Q: A lone tryptophan sits in a helix at the binding site of this target, mitochondrial cytochrome c oxidase assembly factor 4-like from Percomorphaceae. The binder is an antibody Fv, with each chain numbered sequentially.

Target: MASPSPHDRSRKDDEDDPVEQMISRTGCAELHYAVQDCMAEHQDWRVCQTQVQAFKDCMMNFQNRRKEQLKKQQVSTDSAAR

Starting Fv: VH: QVQLVQSGAEVKKPGSSVKVSCKASGGSSSFDRLSWVRQAPGQGLEWMGWIIQIYWLLNYAQKFQGRVIITADESSNTAYMELNSLKSEDTAVYYCAKNMEGKSGRYFYSKFIVFEIWGQGTMVTVSS VL: DIVLTQTPLSLPVSLGDQASISCRSSQSLLSKKGNNYIHWYLQKPGQSPKLLIYKASNRDSGVPDRFSGSGSGTDFTLKISRVEAEDLGVYFCSQDYGGLSLTFGAGTKLELK

The two are predicted to dock like this:
């Protein structure tokens, strides 16, 4: 029987996490898993700075894309209202 | 040990904006949520939004969506709340509040929103 | 939005009395794992709020054991076994069911008769 992978999210002791669900909709979930895995191994976020920075960069890119999408949506709504 | 110190009281005219600062000291962690909560004179508490600074993750209360901007500066351990288009009903004490830290080895942030540490509050008065 | 209704809004007491404050939620605050996402704060006159009880029944560090929280689902109670002068102020419940946002009850003022 194969051992569970370190990224197996189907285990019973995992519970719903609404912040994790919020992150999953950003496209940055795998980078967030990398932060969590590093923390599980080292228990020290300072050792995990590479993973943290990669996740932060992904989230910043998502927030920038979201801002641009909201600008385009506002322009389309204004045009349709004419 | 962690302390939150807020900027001083402000008097504002309707239509203007206010930006309140909240500086953490005493070994504060930026991994969990920092929230802004307000209280109008003689009234209850009203949550405005939170930030997980290290993740650039934000969530605003629906009532304030579009008027509130929560930001943070890691280098100064300072968070900010800006409220735009002020009205007289925005007269309140504004608090920053830090979430109780999580205890899970995989998680930097708590799975629940509960405030263990509060700033001293900042009175914002909006009057014509 | 989840509405929290606190009763009573004002609770006059004498020192040494037992006090009981209710917080009722418009929907269940019980999670799949059996946790109740409700918390209690005390705001003393002129001060910031202070955490007393989290997840219905857990006392925060340094909170005296005369404070206890109970209840499940929609009905929650904060009890003070013997009211002391430092317990006077306004008590708020809060809920964060769903884990992204929260609301507060309107408060219960514990005051001397």
């Amino acid at each position: 029987m194969a051992s569970p992978s370190p990224h197996d999210r189907s285990r019973k002791d995992d519970e719903d996490d609404p912040v994790e669900q919020m992150i999953s909709r950003t496209g940055c979930a795998e980078l967030h898993y990398a932060v969590q895995d590093c923390m599980a191994e080292h228990q020290d976020w300072r050792v995990c700075q590479t993973q943290v920075q990669a996740f932060k960069d992904c989230m910043m890119n998502f927030q920038n894309r979201r801002k641009e999408q909201l600008k385009k949506q506002q322009v389309s709504t204004d045009s349709a209202a004419r | 040990q962690v302390q939150l110190v807020q900027s001083g009281a402000e008097v504002k005219k309707p239509g203007s904006s206010v930006k309140v600062s909240c500086k953490a000291s005493g070994g504060s962690s930026s991994f969990d949520r920092l929230s802004w909560v307000r209280q109008a004179p003689g009234q209850g508490l009203e949550w405005m939004g939170w930030i997980i600074q290290i993740y650039w993750l934000l969530n605003y209360a629906q009532k304030f969506q579009g008027r509130v901007i929560i930001t943070a500066d890691e280098s100064s351990n300072t968070a900010y709340m800006e409220l735009n288009s002020l009205k007289s009903e925005d007269t309140a004490v504004y608090y920053c509040a830090k979430n109780m830290e999580g205890k899970s080895g995989r998680y930097f942030y708590s799975k629940f929103i509960v405030f263990e540490i509060w700033g001293q509050g900042t009175m914002v008065t909006v009057s014509s | 939005d989840i509405v929290l209704t606190q009763t009573p809004l004002s609770l006059p007491v004498s020192l040494g009395d037992q006090a009981s404050i209710s917080c009722r939620s418009s929907q269940s605050l019980l999670s799949k794992k059996g946790n109740n996402y409700i918390h209690w704060y005390l705001q003393k006159p002129g001060q910031s709020p202070k955490l007393l009880i989290y997840k219905a029944s857990n006392r925060d560090s340094g909170v005296p054991d005369r404070f206890s929280g109970s209840g499940s689902g929609t009905d929650f109670t904060l009890k003070i076994s013997r009211v002391e002068a430092e317990d006077l102020g306004v008590y708020f419940c809060s809920q964060d069911y769903g884990g992204l946002s929260l609301t507060f009850g309107a408060g219960t003022k514990l005051e001397l008769k």

How do they meet?

A: VH CDR-H2 lies against hydrophobic helical residues, CDR-H1 touches that tryptophan, Trp45, and CDR-H3 and VL reach an acidic target loop. Every structure and binding outcome here is computed rather than measured. Each variant is compared with the parent sequence, the best design up to that point.

Q: What comes of VH Tyr55Asn, Tyr109Leu and Lys111Leu together?

A: The variant underperforms in silico and has no reliable pose. In the parent, VH Tyr55 rests on target His32 and Phe55, VH Tyr109 hydrogen-bonds to target Asp17, and VH Lys111 touches the same aspartate. Losing both rings may remove too much contact surface, but the mutations cannot be judged separately.

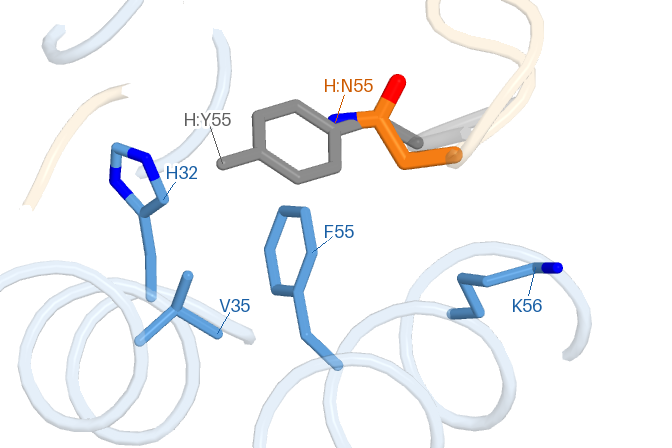
VH Tyr55Asn is overlaid on the parent's pose near target His32 and Phe55, with the old side chain gray, the new one orange and target residues blue. Dashes in these pictures mark polar contacts in a single prediction; a bond that most other predictions lack is treated as absent in the text.

Q: And VH Tyr55Phe with Arg106Thr?

A: The modelled interface improves, and both mutations enter the parent sequence. Without its hydroxyl, the VH 55 ring leaves target His32 and settles among Val35, Val52 and Phe55, a fittingly nonpolar setting. VH Thr106 makes no lasting contact, whereas the arginine lay near the like charge of target Arg9. Better burial, less repulsion or both could be responsible.

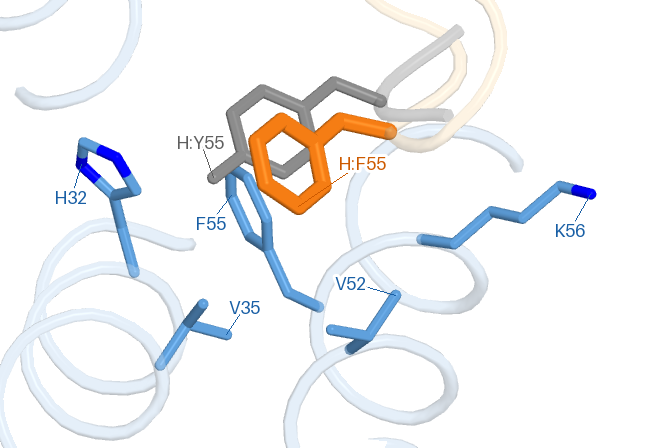
VH Tyr55Phe is shown with target His32, Val35, Val52 and Phe55.

Q: What does VL Lys33Arg do?

A: It performs about the same in silico, so the parent stays. The CDR-L1 lysine forms a salt bridge with target Asp14 and touches Glu15, while arginine holds on to neither. That salt bridge seems to contribute little.

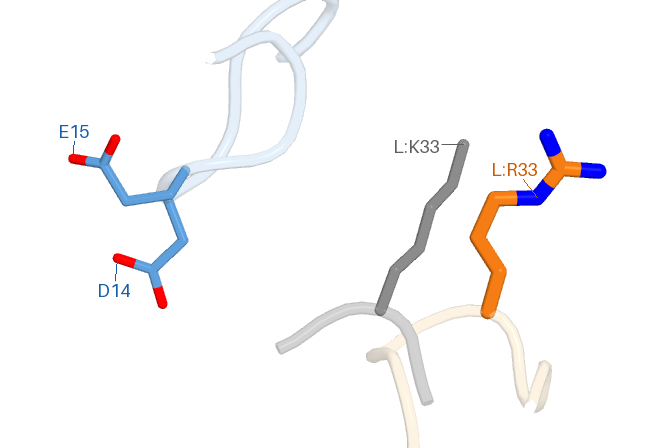
VL Lys33Arg appears beside target Asp14 and Glu15.

Q: How about VH Phe31Ile with VL Gly99Pro and Leu100Asp?

A: The modelled interface deteriorates sharply. The pose shifts, VH Ile31 loses the phenylalanine's contact with target Trp45, and VL Asp100 abandons Pro18, Val19 and Met22, which the leucine covered. VL Pro99 picks up target Pro18, Gln21 and Met22. A carboxylate is a poor match for this nonpolar patch, though it may be only part of the problem.

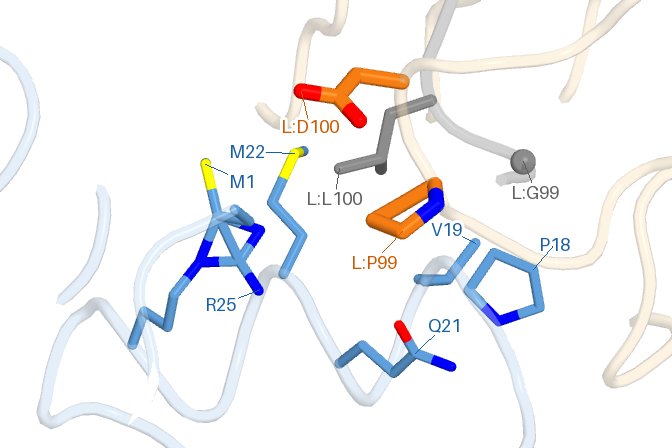
VL Gly99Pro and Leu100Asp are drawn with target Pro18, Val19, Gln21 and Met22.

Q: What happens with VL Tyr37Asp?

A: The modelled interface is essentially unchanged, and the tyrosine stays. It only grazes target Glu15, and aspartate finds no steady partner. VL Lys33 also lets go of target Asp14, again suggesting that this edge is forgiving.

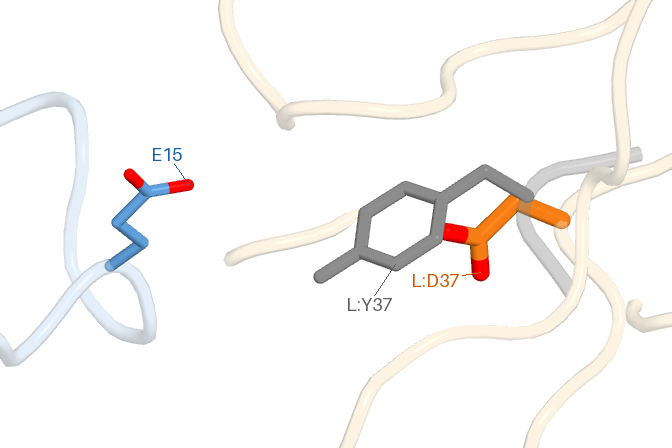
VL Tyr37Asp is shown near target Glu15.

Q: And VH Ile54Leu and Tyr109Lys with VL Leu100Tyr?

A: This variant underperforms badly in silico. VH Leu54 keeps the contacts with target Trp45 and Val52. VH Lys109, however, merely brushes Glu20, giving up the tyrosine's hydrogen bond to Asp17 and its contact with Val19. VL Tyr100 keeps Met22 but loses Pro18 and Val19. Uncovering target Val19 from both sides is a plausible cause.

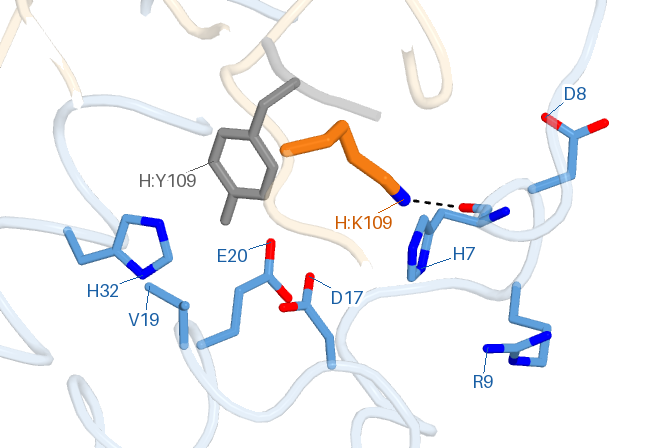
VH Tyr109Lys is pictured with target Asp17, Val19, Glu20 and His32.

Q: What about VH Leu57Ile?

A: It outperforms the parent in silico and is carried forward. Leucine touches target Ile23 and Met59, and isoleucine also reaches Val19 and Phe55. VH Tyr109 gains a hydrogen bond to target His32 as well. Since the two isomers have much the same size and hydrophobicity, branching nearer the backbone probably fits this hollow better.

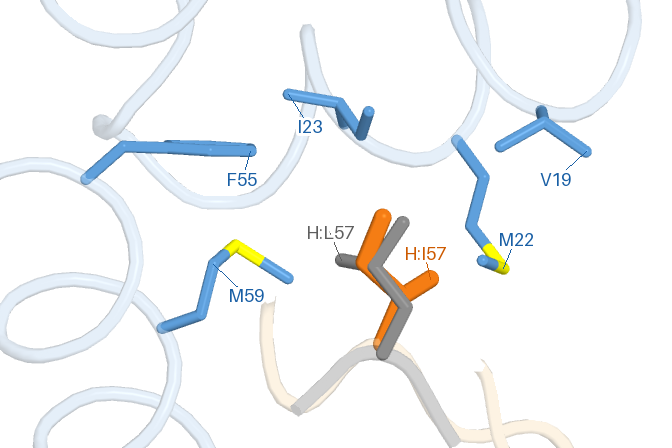
VH Leu57Ile is shown among target Val19, Ile23, Phe55 and Met59.

Q: How do VH Asn59Val and Thr106Lys fare with VL Tyr37Gln?

A: They leave the modelled interface about level, and none is kept. VH Val59 sits more fully on target Met22, and VH Lys106 forms a salt bridge with Asp14 but approaches Arg9. Hydrogen bonds disappear between VL 37 and target Glu15 and between VH Tyr109 and target His32. Gains and losses may cancel.

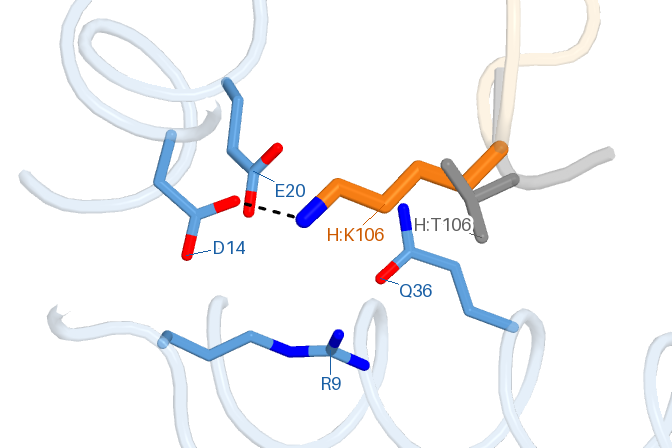
VH Thr106Lys appears with target Arg9, Asp14, Glu20 and Gln36.

Q: And VH Tyr107Phe?

A: There is no clear change in silico, so the parent stands. The CDR-H3 tyrosine has no stable partner, while phenylalanine leans on target Met39. An added hydrophobic contact evidently need not bring a predicted benefit.

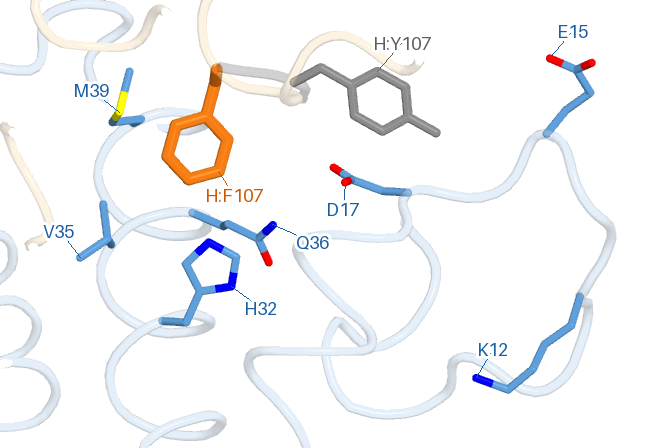
VH Tyr107Phe is drawn near target Val35, Gln36 and Met39.

Q: What does VH Ile57Phe do?

A: The modelled interface deteriorates severely. The ring still touches target Val19, Ile23 and Met59, but it trades Phe55 for Met22, which VH Trp50 no longer contacts. It is probably too bulky and flat to sit where isoleucine does.

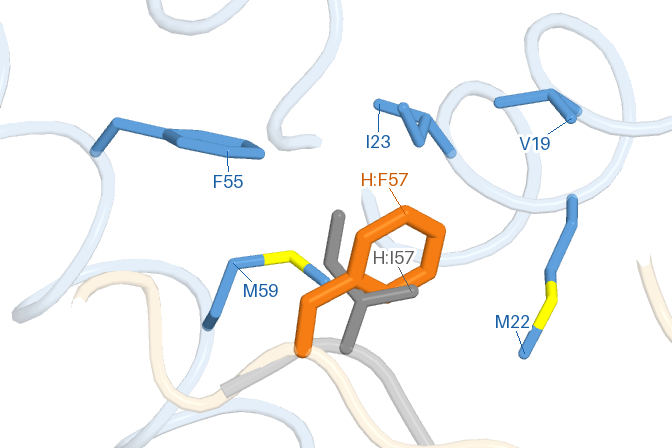
VH Ile57Phe is shown with target Val19, Met22, Ile23, Phe55 and Met59.

Q: And VH Ile57Phe alongside VH Phe31Leu and Tyr107Leu?

A: The combination underperforms by a wide margin in silico. The pose moves, and VH Phe57 lies on target Met22, Met59 and Gln63, away from Val19, Ile23 and Phe55. VH Leu31 retains target Trp45, and VH Leu107 meets Gln36. Ile57Phe could account for the loss, given its effect alone.

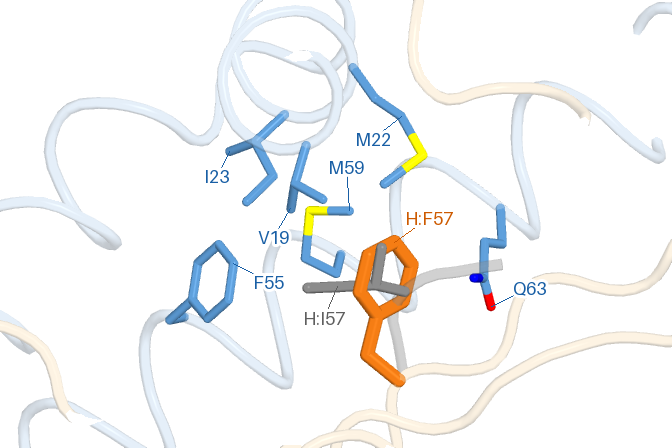
VH Ile57Phe is pictured with target Val19, Met22, Ile23, Phe55, Met59 and Gln63.

Q: What about VH Phe55Glu, Ile57Phe and Tyr107Gln?

A: The modelled interface deteriorates drastically, leaving no dependable pose to read contacts from. In the parent, VH Phe55 lies among target Val35, Val52 and Phe55, where burying a glutamate should be costly. With Ile57Phe also present, its own share is unknown.

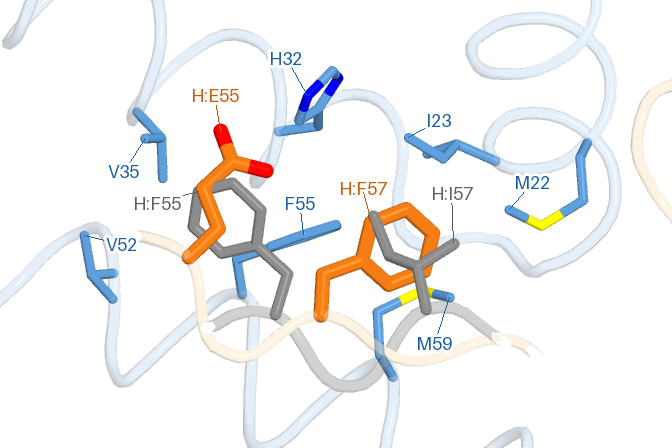
VH Phe55Glu and Ile57Phe appear with target Ile23, Val35, Val52, Phe55 and Met59.

Q: How does VH Phe55Ile fare?

A: It underperforms heavily in silico. Isoleucine keeps target Phe55 but loses Val35 and Val52, and nearby VH Trp56 and Leu58 lose target Lys56 and Gln63. Hydrophobicity alone seems insufficient here: the ring's reach appears to seat the whole loop.

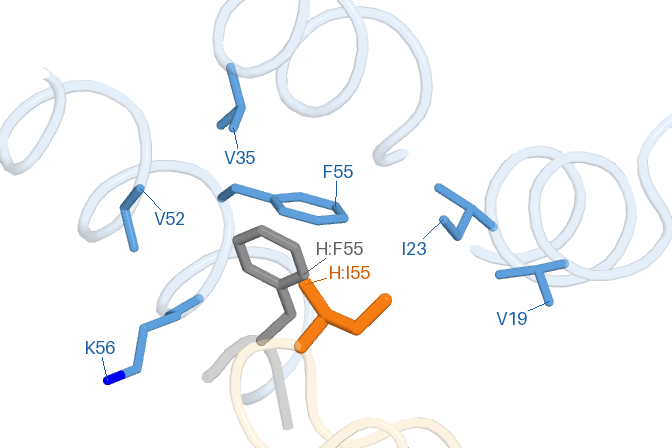
VH Phe55Ile is shown with target Val35, Val52, Phe55 and Lys56.

Q: And VH Gly105Pro and Phe108Gln with VL Gly98Asp?

A: The modelled interface improves, making this the parent sequence. The contacts do not explain why. Neither CDR-H3 position holds the target steadily before or after, and VL Asp98 only skims target Arg11 and the Pro18 that glycine already grazed. Proline might stiffen the loop, and aspartate might suit the arginine's charge, but no mutation can be credited alone.

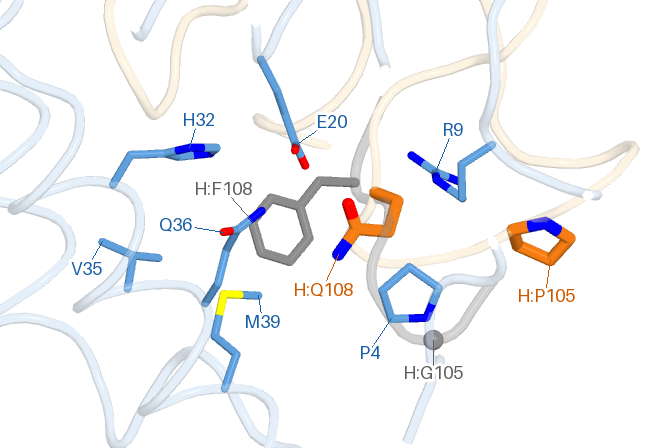
VH Gly105Pro and Phe108Gln are drawn with target His32, Val35, Gln36 and Met39.

Q: What comes of VH Phe31Lys with Thr106Ser?

A: The variant roughly matches the parent in silico and is not adopted. VH Lys31 still lies against target Trp45, perhaps through its long aliphatic stem, so an aromatic ring seems unnecessary there. VH Ser106, like the threonine, stays free of lasting contact.

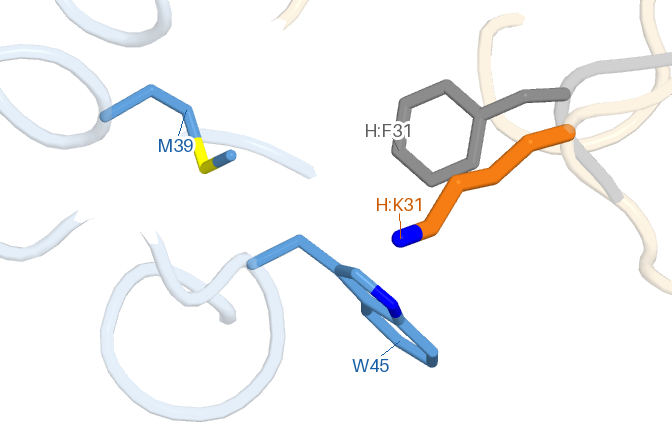
VH Phe31Lys is shown beside target Met39 and Trp45.

Q: Which design is best overall?

A: The one carrying VH Tyr55Phe, Leu57Ile, Gly105Pro, Arg106Thr and Phe108Gln with VL Gly98Asp. It far outperforms the starting Fv in silico, and its interface is predicted with confidence.

Final Fv: VH: QVQLVQSGAEVKKPGSSVKVSCKASGGSSSFDRLSWVRQAPGQGLEWMGWIIQIFWILNYAQKFQGRVIITADESSNTAYMELNSLKSEDTAVYYCAKNMEGKSPTYQYSKFIVFEIWGQGTMVTVSS VL: DIVLTQTPLSLPVSLGDQASISCRSSQSLLSKKGNNYIHWYLQKPGQSPKLLIYKASNRDSGVPDRFSGSGSGTDFTLKISRVEAEDLGVYFCSQDYDGLSLTFGAGTKLELK

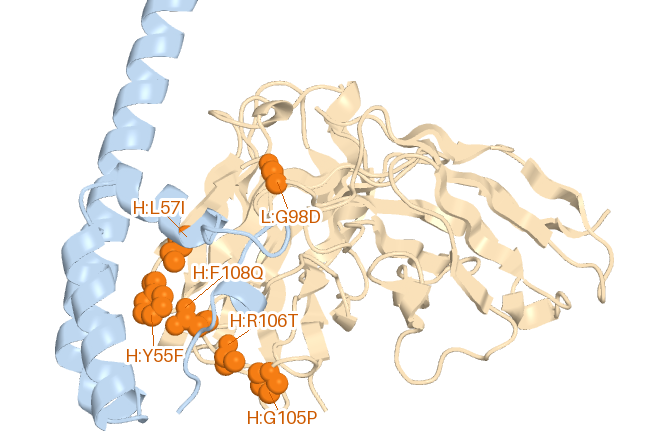
The final complex has the target in pale blue and the binder in pale orange, with side chains that differ from the start as orange spheres.

Q: What does this target want from a binder?

A: The predictions favor a closely fitted hydrophobic CDR-H2. VH 55 does best as phenylalanine, spanning target Val35, Val52 and Phe55, and VH 57 as isoleucine, against Val19, Ile23 and Met59. Beside them, VH Ile54 covers target Trp45 and Val52, and VH Trp56 lies along Lys56, Met59, Met60 and Gln63.

Keeping VH Tyr109, which hydrogen-bonds to target His32, and VL Leu100, on Pro18 and Val19, also looks prudent, although neither is mutated alone. VH 31, 106 and 107 and VL 33 and 37 tolerate some substitution, and salt bridges to the acidic loop make little apparent difference.

The predictions argue most clearly against isoleucine at VH 55 and phenylalanine at VH 57 and, more tentatively, against polar or charged side chains on the hydrophobic face at VH 55 or VL 100.